# Mutating a minibinder against an SDR family oxidoreductase

The target is an SDR family oxidoreductase from a Chloroflexota bacterium.

Target sequence: MPAPHDGHTDPALRVAWVLGAGRDPGRRLALALARAGYRTALHDFNPTGLDVTARAIREQGGETLVLTGDLVRKITLQGLFNQIEDAWGRLDVIVYAEEANPKADLLRLDEWDWHRALDINLTVPWLLAQQAGRVMLQGGAVFFVGGDSSLRDRAQDVGLPLLAGRGGLLASLPVWAEQLAPRGVRVNLLLPARPQRMPWRAMAQSARDLWPQDPPTTFEAILLRLLDEARTAAVVALEAA

Starting binder: MIDIQTFLVITEVDDAEAAEIRRHVAEFLRERGDPGLVKSVRRPAPDVVVIEFRSYDVLVAFRAARDEARAR

Folding the sequences together gives this model.
Amino acid sequence: MPAPHDGHTDPALRVAWVLGAGRDPGRRLALALARAGYRTALHDFNPTGLDVTARAIREQGGETLVLTGDLVRKITLQGLFNQIEDAWGRLDVIVYAEEANPKADLLRLDEWDWHRALDINLTVPWLLAQQAGRVMLQGGAVFFVGGDSSLRDRAQDVGLPLLAGRGGLLASLPVWAEQLAPRGVRVNLLLPARPQRMPWRAMAQSARDLWPQDPPTTFEAILLRLLDEARTAAVVALEAA
Amino acid sequence: MIDIQTFLVITEVDDAEAAEIRRHVAEFLRERGDPGLVKSVRRPAPDVVVIEFRSYDVLVAFRAARDEARAR
């Protein structure tokens, strides 16, 4: 593979935009894409962890751009696409690893929480797919990445607007894939591994995220494989034995 | 027309776990009387099993059944 640390920025280098990159799984996916030679634009609705991810990429010799803003607003989302275009002149991959999961039963869920969560879980995915179809003129790929819950695993783990948003995504995915295919833009849904017995959640807030103990999981390898296979309209769930 | 392709990827699998997974698939299909619910069971690498399901709802049901069986 070309050596991305040789001090030159190749204008033909591929570009990935990872949303939800301030924390896992988006952070791990951003690191995997950077190791695979992508320049990375990073976003998170909560930007707190973005500099941790950006530092880790830069320390490995990768090139990265930190973006902020509320993508629920279309004008803001378009502005961020323009910043990536201005910086690198291309966009090849979008990874959207954001979810909102407010929990309340049907009778108590606040309307604001409902709308905001649907916006994050479904509206933004639609805006990303729409804009990708308009700007990825030479093709590309969009990955929607869920958290550790599935759409129908257990109601108590998945709040109503996450369930509704994921249901909408599942229903829409084949139609989006069909309409994006003439533009060479693929769309897939990845459901990361249910957390294997994480030793302790509190330990994850240290600088440990800067030093992955293991190579990228097979989940990251699956994302890279889907990029190579030109697959679209796939829903891939992952777990460890 | 493009259809959803639904996959469960199970990693860190050894030979015994691969056999267990195949037994769970066989039992799942037998209990439901519909062999078409699972389109394939493949082992593309020594440590990976990939199951393709007819739909996402079937994948969720299989994961739940396997979780229950393994908890015993």
């Amino acid at each position: 593979m070309p050596a991305p640390h040789d001090g030159h920025t190749d204008p033909a280098l591929r570009v990935a935009w990872v949303l939800g990159a301030g924390r896992d799984p988006g952070r791990r996916l951003a690191l995997a894409l950077a190791r695979a030679g992508y320049r990375t634009a990073l976003h998170d609705f909560n930007p707190t962890g973005l500099d941790v991810t950006a530092r880790a990429i830069r320390e490995q010799g990768g090139e990265t751009l930190v973006l902020t803003g509320d993508l629920v607003r279309k004008i803001t989302l378009q502005g961020l696409f323009n910043q990536i275009e201005d910086a690198w002149g291309r966009l090849d991959v979008i990874v959207y690893a954001e979810e909102a999961n407010p929990k309340a039963d049907l009778l108590r869920l606040d309307e604001w929480d409902w709308h905001r969560a649907l916006d994050i879980n479904l509206t933004v995915p639609w805006l990303l797919a729409q804009q990708a179809g308009r700007v990825m003129l030479q093709g590309g790929a969009v990955f929607f990445v869920g958290g550790d819950s599935s759409l129908r695993d257990r109601a108590q783990d998945v709040g109503l607007p996450l369930l509704a948003g994921r249901g909408g995504l599942l229903a829409s995915l084949p139609v989006w894939a069909e309409q994006l295919a003439p533009r060479g833009v693929r769309v897939n849904l990845l459901l990361p591994a249910r957390p294997q017995r994480m030793p302790w959640r509190a330990m994850a807030q240290s600088a440990r995220d800067l030093w992955p103990q293991d190579p990228p999981t097979t989940f990251e390898a699956i994302l890279l494989r889907l990029l190579d296979e030109a697959r679209t309209a796939a829903v891939v769930a992952l777990e460890a034995a | 027309m493009i259809d959803i392709q639904t996959f469960l990827v199970i990693t860190e699998v050894d030979d015994a776990e691969a056999a267990e997974i195949r037994r769970h698939v066989a039992e799942f299909l037998r209990e439901r009387g519909d062999p078409g619910l699972v389109k394939s069971v493949r082992r593309p690498a020594p440590d990976v099993v990939v199951i393709e399901f007819r739909s996402y709802d079937v994948l969720v049901a299989f994961r739940a059944a396997r979780d229950e069986a393994r908890a015993r």

All structures and outcomes here are computed predictions, not laboratory measurements.

## Mutant 1

Can I order the binder with I4M and V60E without worrying about losing binding?

Prediction: Yes, binding should improve. In a binder loop, I4 rests on target V235; the longer methionine also reaches target L173 and P174. On the binder's second helix, V60 only grazes target R152, whereas glutamate lies against target S150, L151 and R152 and hydrogen-bonds to the L151 backbone. Either mutation could explain the gain. This mutant becomes the current lead.

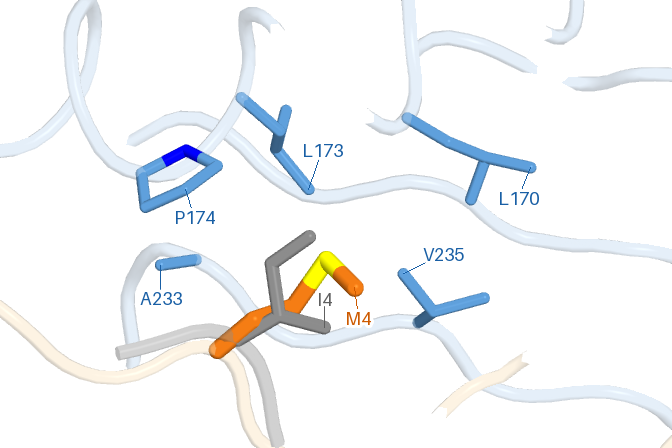
I4M near target L173, P174 and V235, with the old side chain gray, the new one orange and target residues blue. Dashes in these pictures mark polar contacts in a single prediction; the text goes by what most predictions agree on, which may be fewer bonds.

## Mutant 2

Can you tell me whether I2S with Q5V damages the interface?

Prediction: Yes, binding likely suffers badly. Binder I2 touches target A177, E178 and T232, while binder Q5 hydrogen-bonds to target R231. Serine offers less nonpolar surface and valine's side chain cannot hydrogen-bond, but these reasons are inferred, since the mutant cannot be placed reliably.

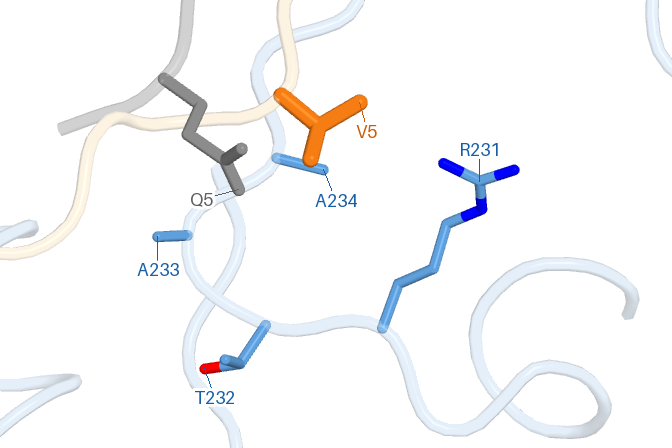
Q5V beside target R231, T232, A233 and A234.

## Mutant 3

Is the E12N, E60K mutant a stronger binder?

Prediction: No, it is modelled as far weaker, and it docks differently. Binder position 12 loses only a faint touch on target A240 and A241. Lysine at 60 gives up glutamate's contacts with target S150, L151 and R152 and merely brushes target D110. Placing a positive charge near that arginine may be the larger problem.

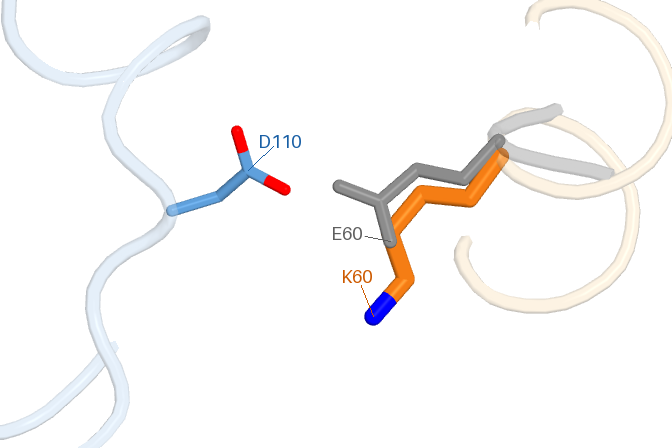
E60K and target D110, with the old binder overlaid on the new pose.

## Mutant 4

How would E12L and R63W change the interaction?

Prediction: They would weaken it greatly, leaving no dependable model of the complex. Binder E12 hardly engages the target, but binder R63 forms a salt bridge with target E239. Bulky, neutral tryptophan cannot replace that pairing, a plausible cause.

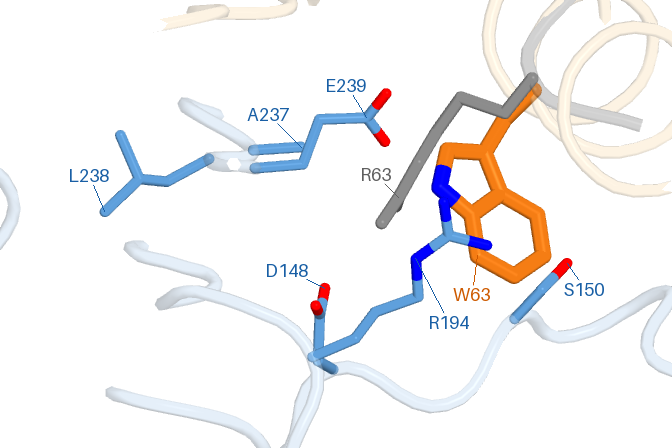
R63W overlaid on the earlier pose, near target D148, R194 and E239.

## Mutant 5

Which direction does binding move with M4L, F7L and L8E?

Prediction: Steeply downward, with no trustworthy placement. Binder M4 touches target L173, P174 and V235. The binder's first strand pairs with a target strand, setting F7 against target R231 and V236, and L8 against target A237 and E239. The leucines may fit less well, and the new glutamate may repel E239.

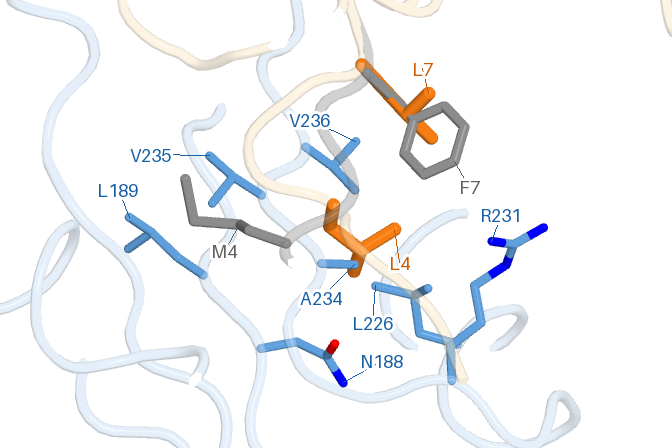
M4L and F7L overlaid on the earlier pose, near target R231, V235 and V236.

## Mutant 6

Do E17T, E31S and A45E leave binding better or worse than the current lead's?

Prediction: Better, and all three carry forward. On the binder's first helix, E17 skims target A241, whereas threonine settles against target W200. Binder position 31 still has no steady contact, and E45 only grazes target R225. Elsewhere, binder F7 gains target A234, binder I10 gains W200, and binder E12 makes a backbone hydrogen bond with target R201. The new packing may outweigh a lost salt bridge between binder D67 and target R194.

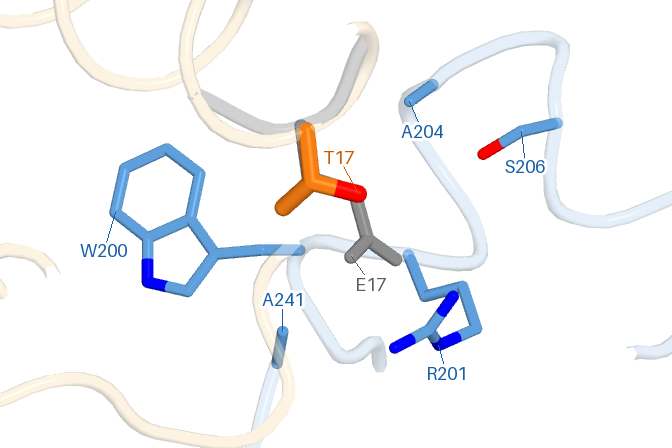
E17T near target W200, R201 and A241, with the old binder overlaid on the new pose.

## Mutant 7

Can I order Q5H, D14L and L59A together without risking binding?

Prediction: No, binding likely drops sharply. Binder Q5 hydrogen-bonds to target R231, binder D14 pairs with target R201 and hydrogen-bonds to target W211, and binder L59 covers target A237. Losing aspartate's charge or leucine's bulk could hurt, as could histidine's different geometry; the mutant's position is too uncertain to tell.

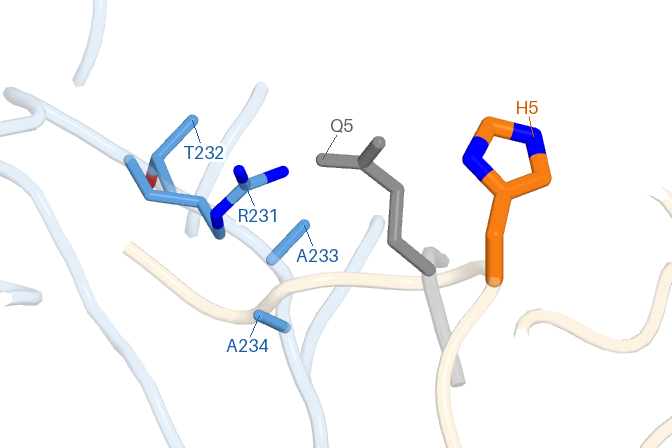
Q5H overlaid on the earlier pose, near target R231 through A234.

## Mutant 8

Could you say whether L8Q with V9W harms the interface?

Prediction: Yes, binding likely suffers severely, and no clear docking emerges. Binder L8 lies against target A237 and E239. Binder V9 bonds to their backbones and touches target L238. Tryptophan may crowd the paired strands, while glutamine makes a packing position polar.

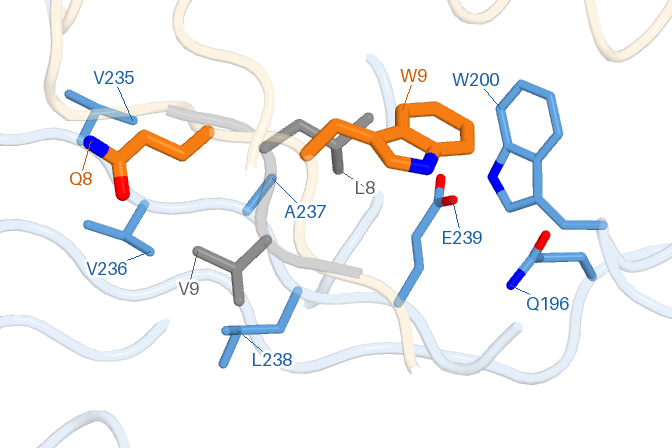
V9W and L8Q overlaid on the earlier pose, near target W200 and V235 through E239.

## Mutant 9

Does the F7M, L8M, I21N mutant bind more strongly?

Prediction: No, it is expected to be much weaker, and its contacts cannot be assigned. Binder F7 and L8 sit along the target strand, and binder I21 leans on target W200. Flexible methionines may fit the strand less snugly, and polar asparagine seems a poorer partner for the tryptophan ring.

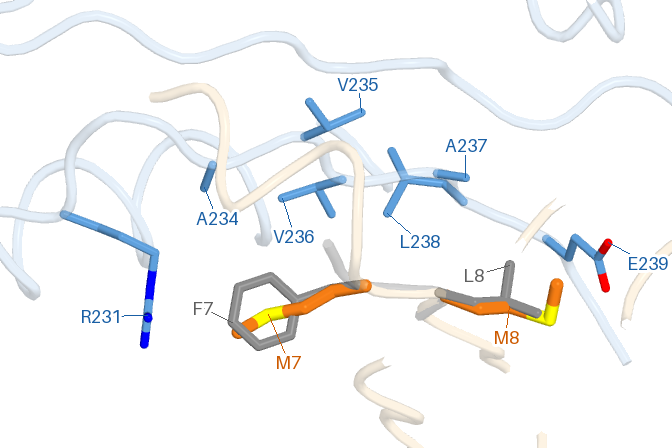
F7M and L8M overlaid on the earlier pose, along target A234 through E239.

## Mutant 10

What would T11Q and R66S do to the interaction?

Prediction: They would weaken it. Binder position 11 keeps its backbone bonds to target E239 and A241, while its side-chain hydrogen bond moves from the backbone of E239 to that of target T217. Serine at binder position 66 loses arginine's salt bridge to E239 and most of its contact with target W200, probably the greater cost.

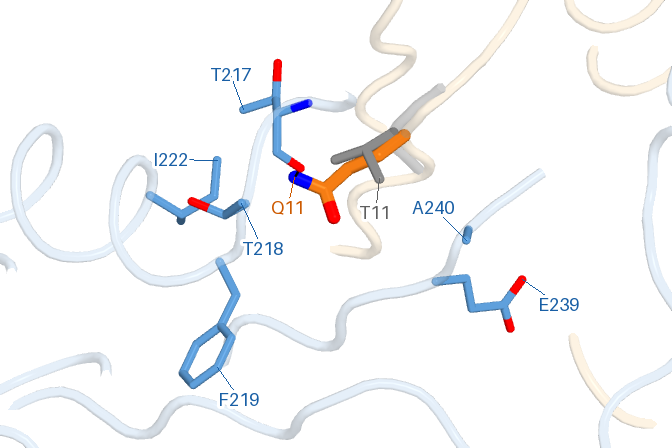
T11Q among target T217, T218 and E239.

## Mutant 11

Which way does binding go with T11E and R70E?

Prediction: Far downward. Binder E11 keeps the strand pairing and touches target T218, but cannot donate threonine's hydrogen bond to the target E239 backbone. Binder position 70 keeps target M198 and trades target W200 for R197. Binder T17 and R66 even gain contacts, so the contacts do not readily explain so large a drop.

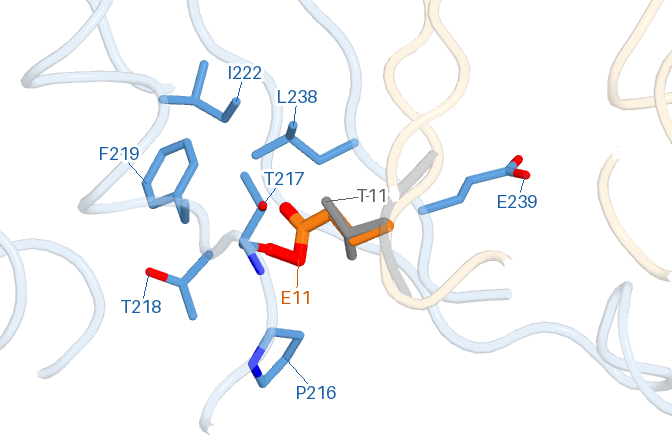
T11E among target T218, F219 and E239.

## Mutant 12

With L8K, E12D and R63N, is binding better or worse than in the current lead?

Prediction: Much worse, without a credible bound arrangement. Lysine puts charge where binder L8 meets target A237, and asparagine cannot reproduce binder R63's salt bridges to target D148 and E239. Shortening binder E12, which contacts target R201 and P216, may also contribute.

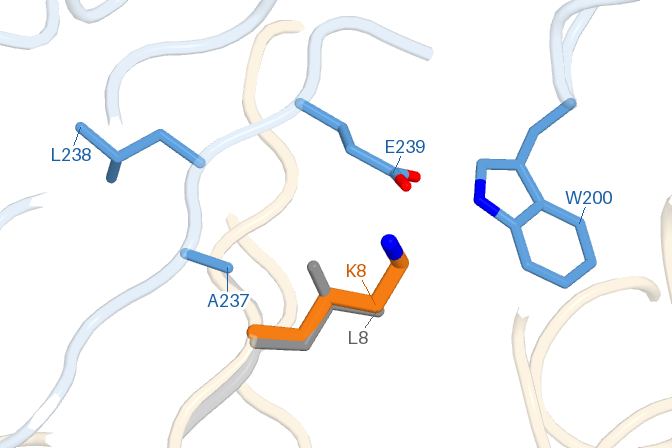
L8K overlaid on the earlier pose, near target W200, A237 and E239.

## Mutant 13

Can I order F7W with R66F and expect to keep binding?

Prediction: No, binding likely falls a long way, and the binder's placement is unresolved. Tryptophan may be too large for binder F7's site against target R231, A234 and V236. Phenylalanine might still touch target W200 as binder R66 does, but cannot form its salt bridge with target E239.

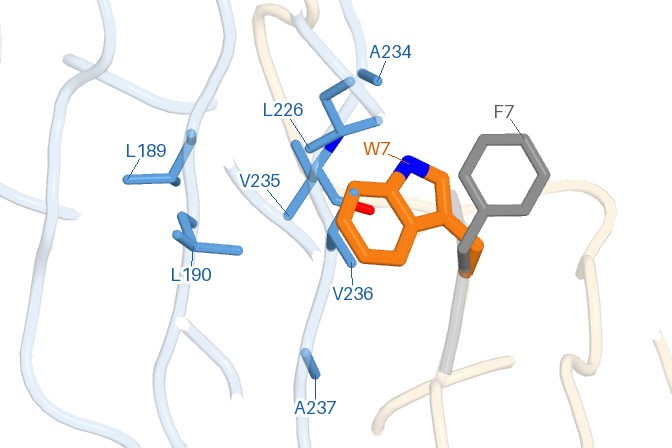
F7W overlaid on the earlier pose, near target L226, A234 and V236.

## Mutant 14

Would you tell me whether T6V with T11Y damages the interface?

Prediction: No, it likely benefits binding. Binder position 6 only brushes target V235 before and after. Tyrosine at 11 gives up threonine's side-chain hydrogen bond but keeps the strand pairing and nestles against target F219, I222, L238, E239 and A240. Covering this largely nonpolar patch probably drives the gain, although T11Y is not tested alone. Binder Q5 loses its hydrogen bond to target R231. This mutant becomes the current lead.

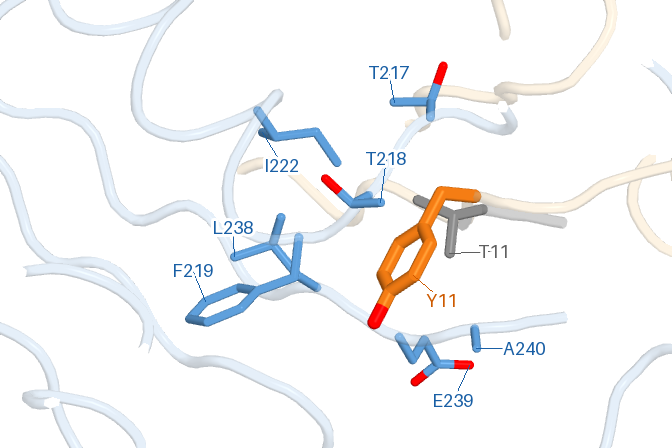
T11Y beside target F219, I222 and L238.

## Mutant 15

Is the Q5L, Y11E, K39L mutant a tighter binder?

Prediction: No, it is computed to be far weaker. Binder L5 retains glutamine's contacts, and position 39 has no lasting contact either way. Binder E11 hydrogen-bonds to target T218 but leaves target F219 and I222, which suggests the ring's packing matters. Binder F7 also loses target R231 and A234, and binder D47 loses its bond to the target T217 backbone.

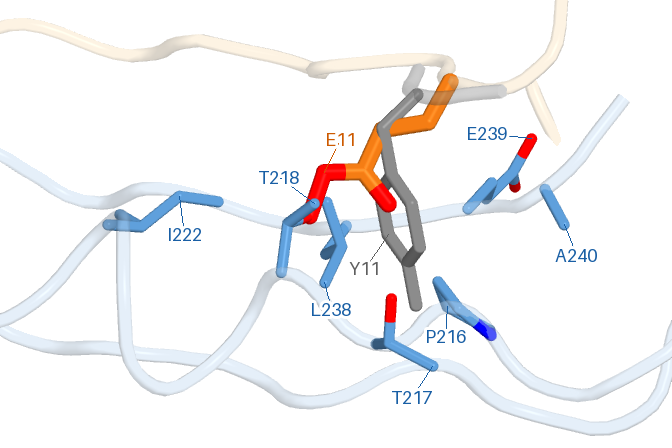
Y11E near target T218, I222 and L238.

## Mutant 16

How would I10E, D47N and E60A alter the interaction?

Prediction: They would weaken it considerably, and the binder shifts. Binder I10 rests on target W200 and A241; glutamate instead forms a salt bridge with target R225 and bonds to the backbones of target A237 and E239. Those were binder V9's partners, suggesting the strand slips by a residue. Binder N47 loses the hydrogen bonds to target T217, and binder A60 loses glutamate's bonds to target S150, L151 and R194.

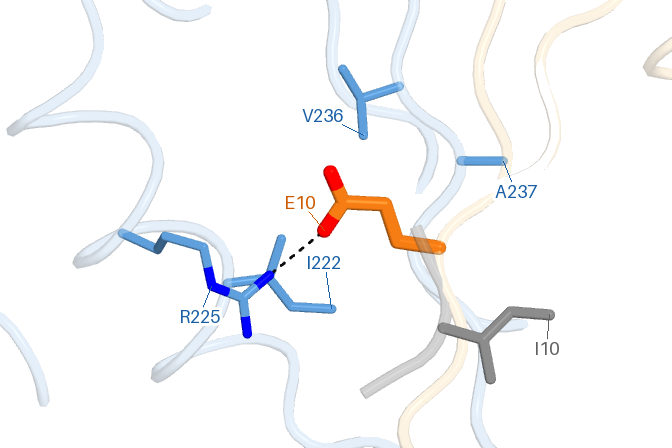
I10E near target I222, R225 and V236, with the old binder overlaid on the new pose.

## What the target wants

The best design is mutant 14, carrying I4M, T6V, T11Y, E17T, E31S, A45E and V60E. It is predicted to bind far better than the start, with a confidently modelled interface.

Final binder: MIDMQVFLVIYEVDDATAAEIRRHVAEFLRSRGDPGLVKSVRRPEPDVVVIEFRSYDVLEAFRAARDEARAR

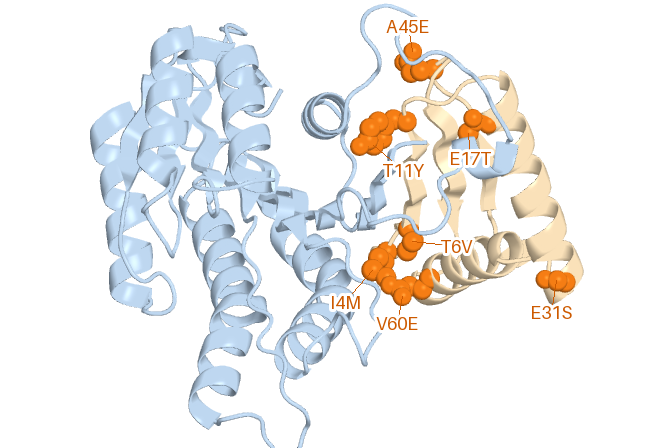
The final complex, with the target pale blue, the binder pale orange and side chains changed from the start as orange spheres.

The predictions favor a binder strand whose positions 5, 7, 9 and 11 pair with the backbone of target A233 through A241. Because mutations come in groups, individual preferences are inferred: phenylalanine at 7, aliphatic side chains at 8 through 10, and tyrosine at 11. Around the strand, they favor nonpolar binder I2 and M4 against the target helix bearing P174 and A177, and binder T17 and I21 around target W200. On the binder's second helix, Y56 covers nonpolar target residues, E60 complements target R194, and R63 and R66 complement target E239.

The predictions argue against resizing binder F7, replacing L8, enlarging V9, putting glutamate at 10 or 11, or removing the charges at 60, 63 and 66.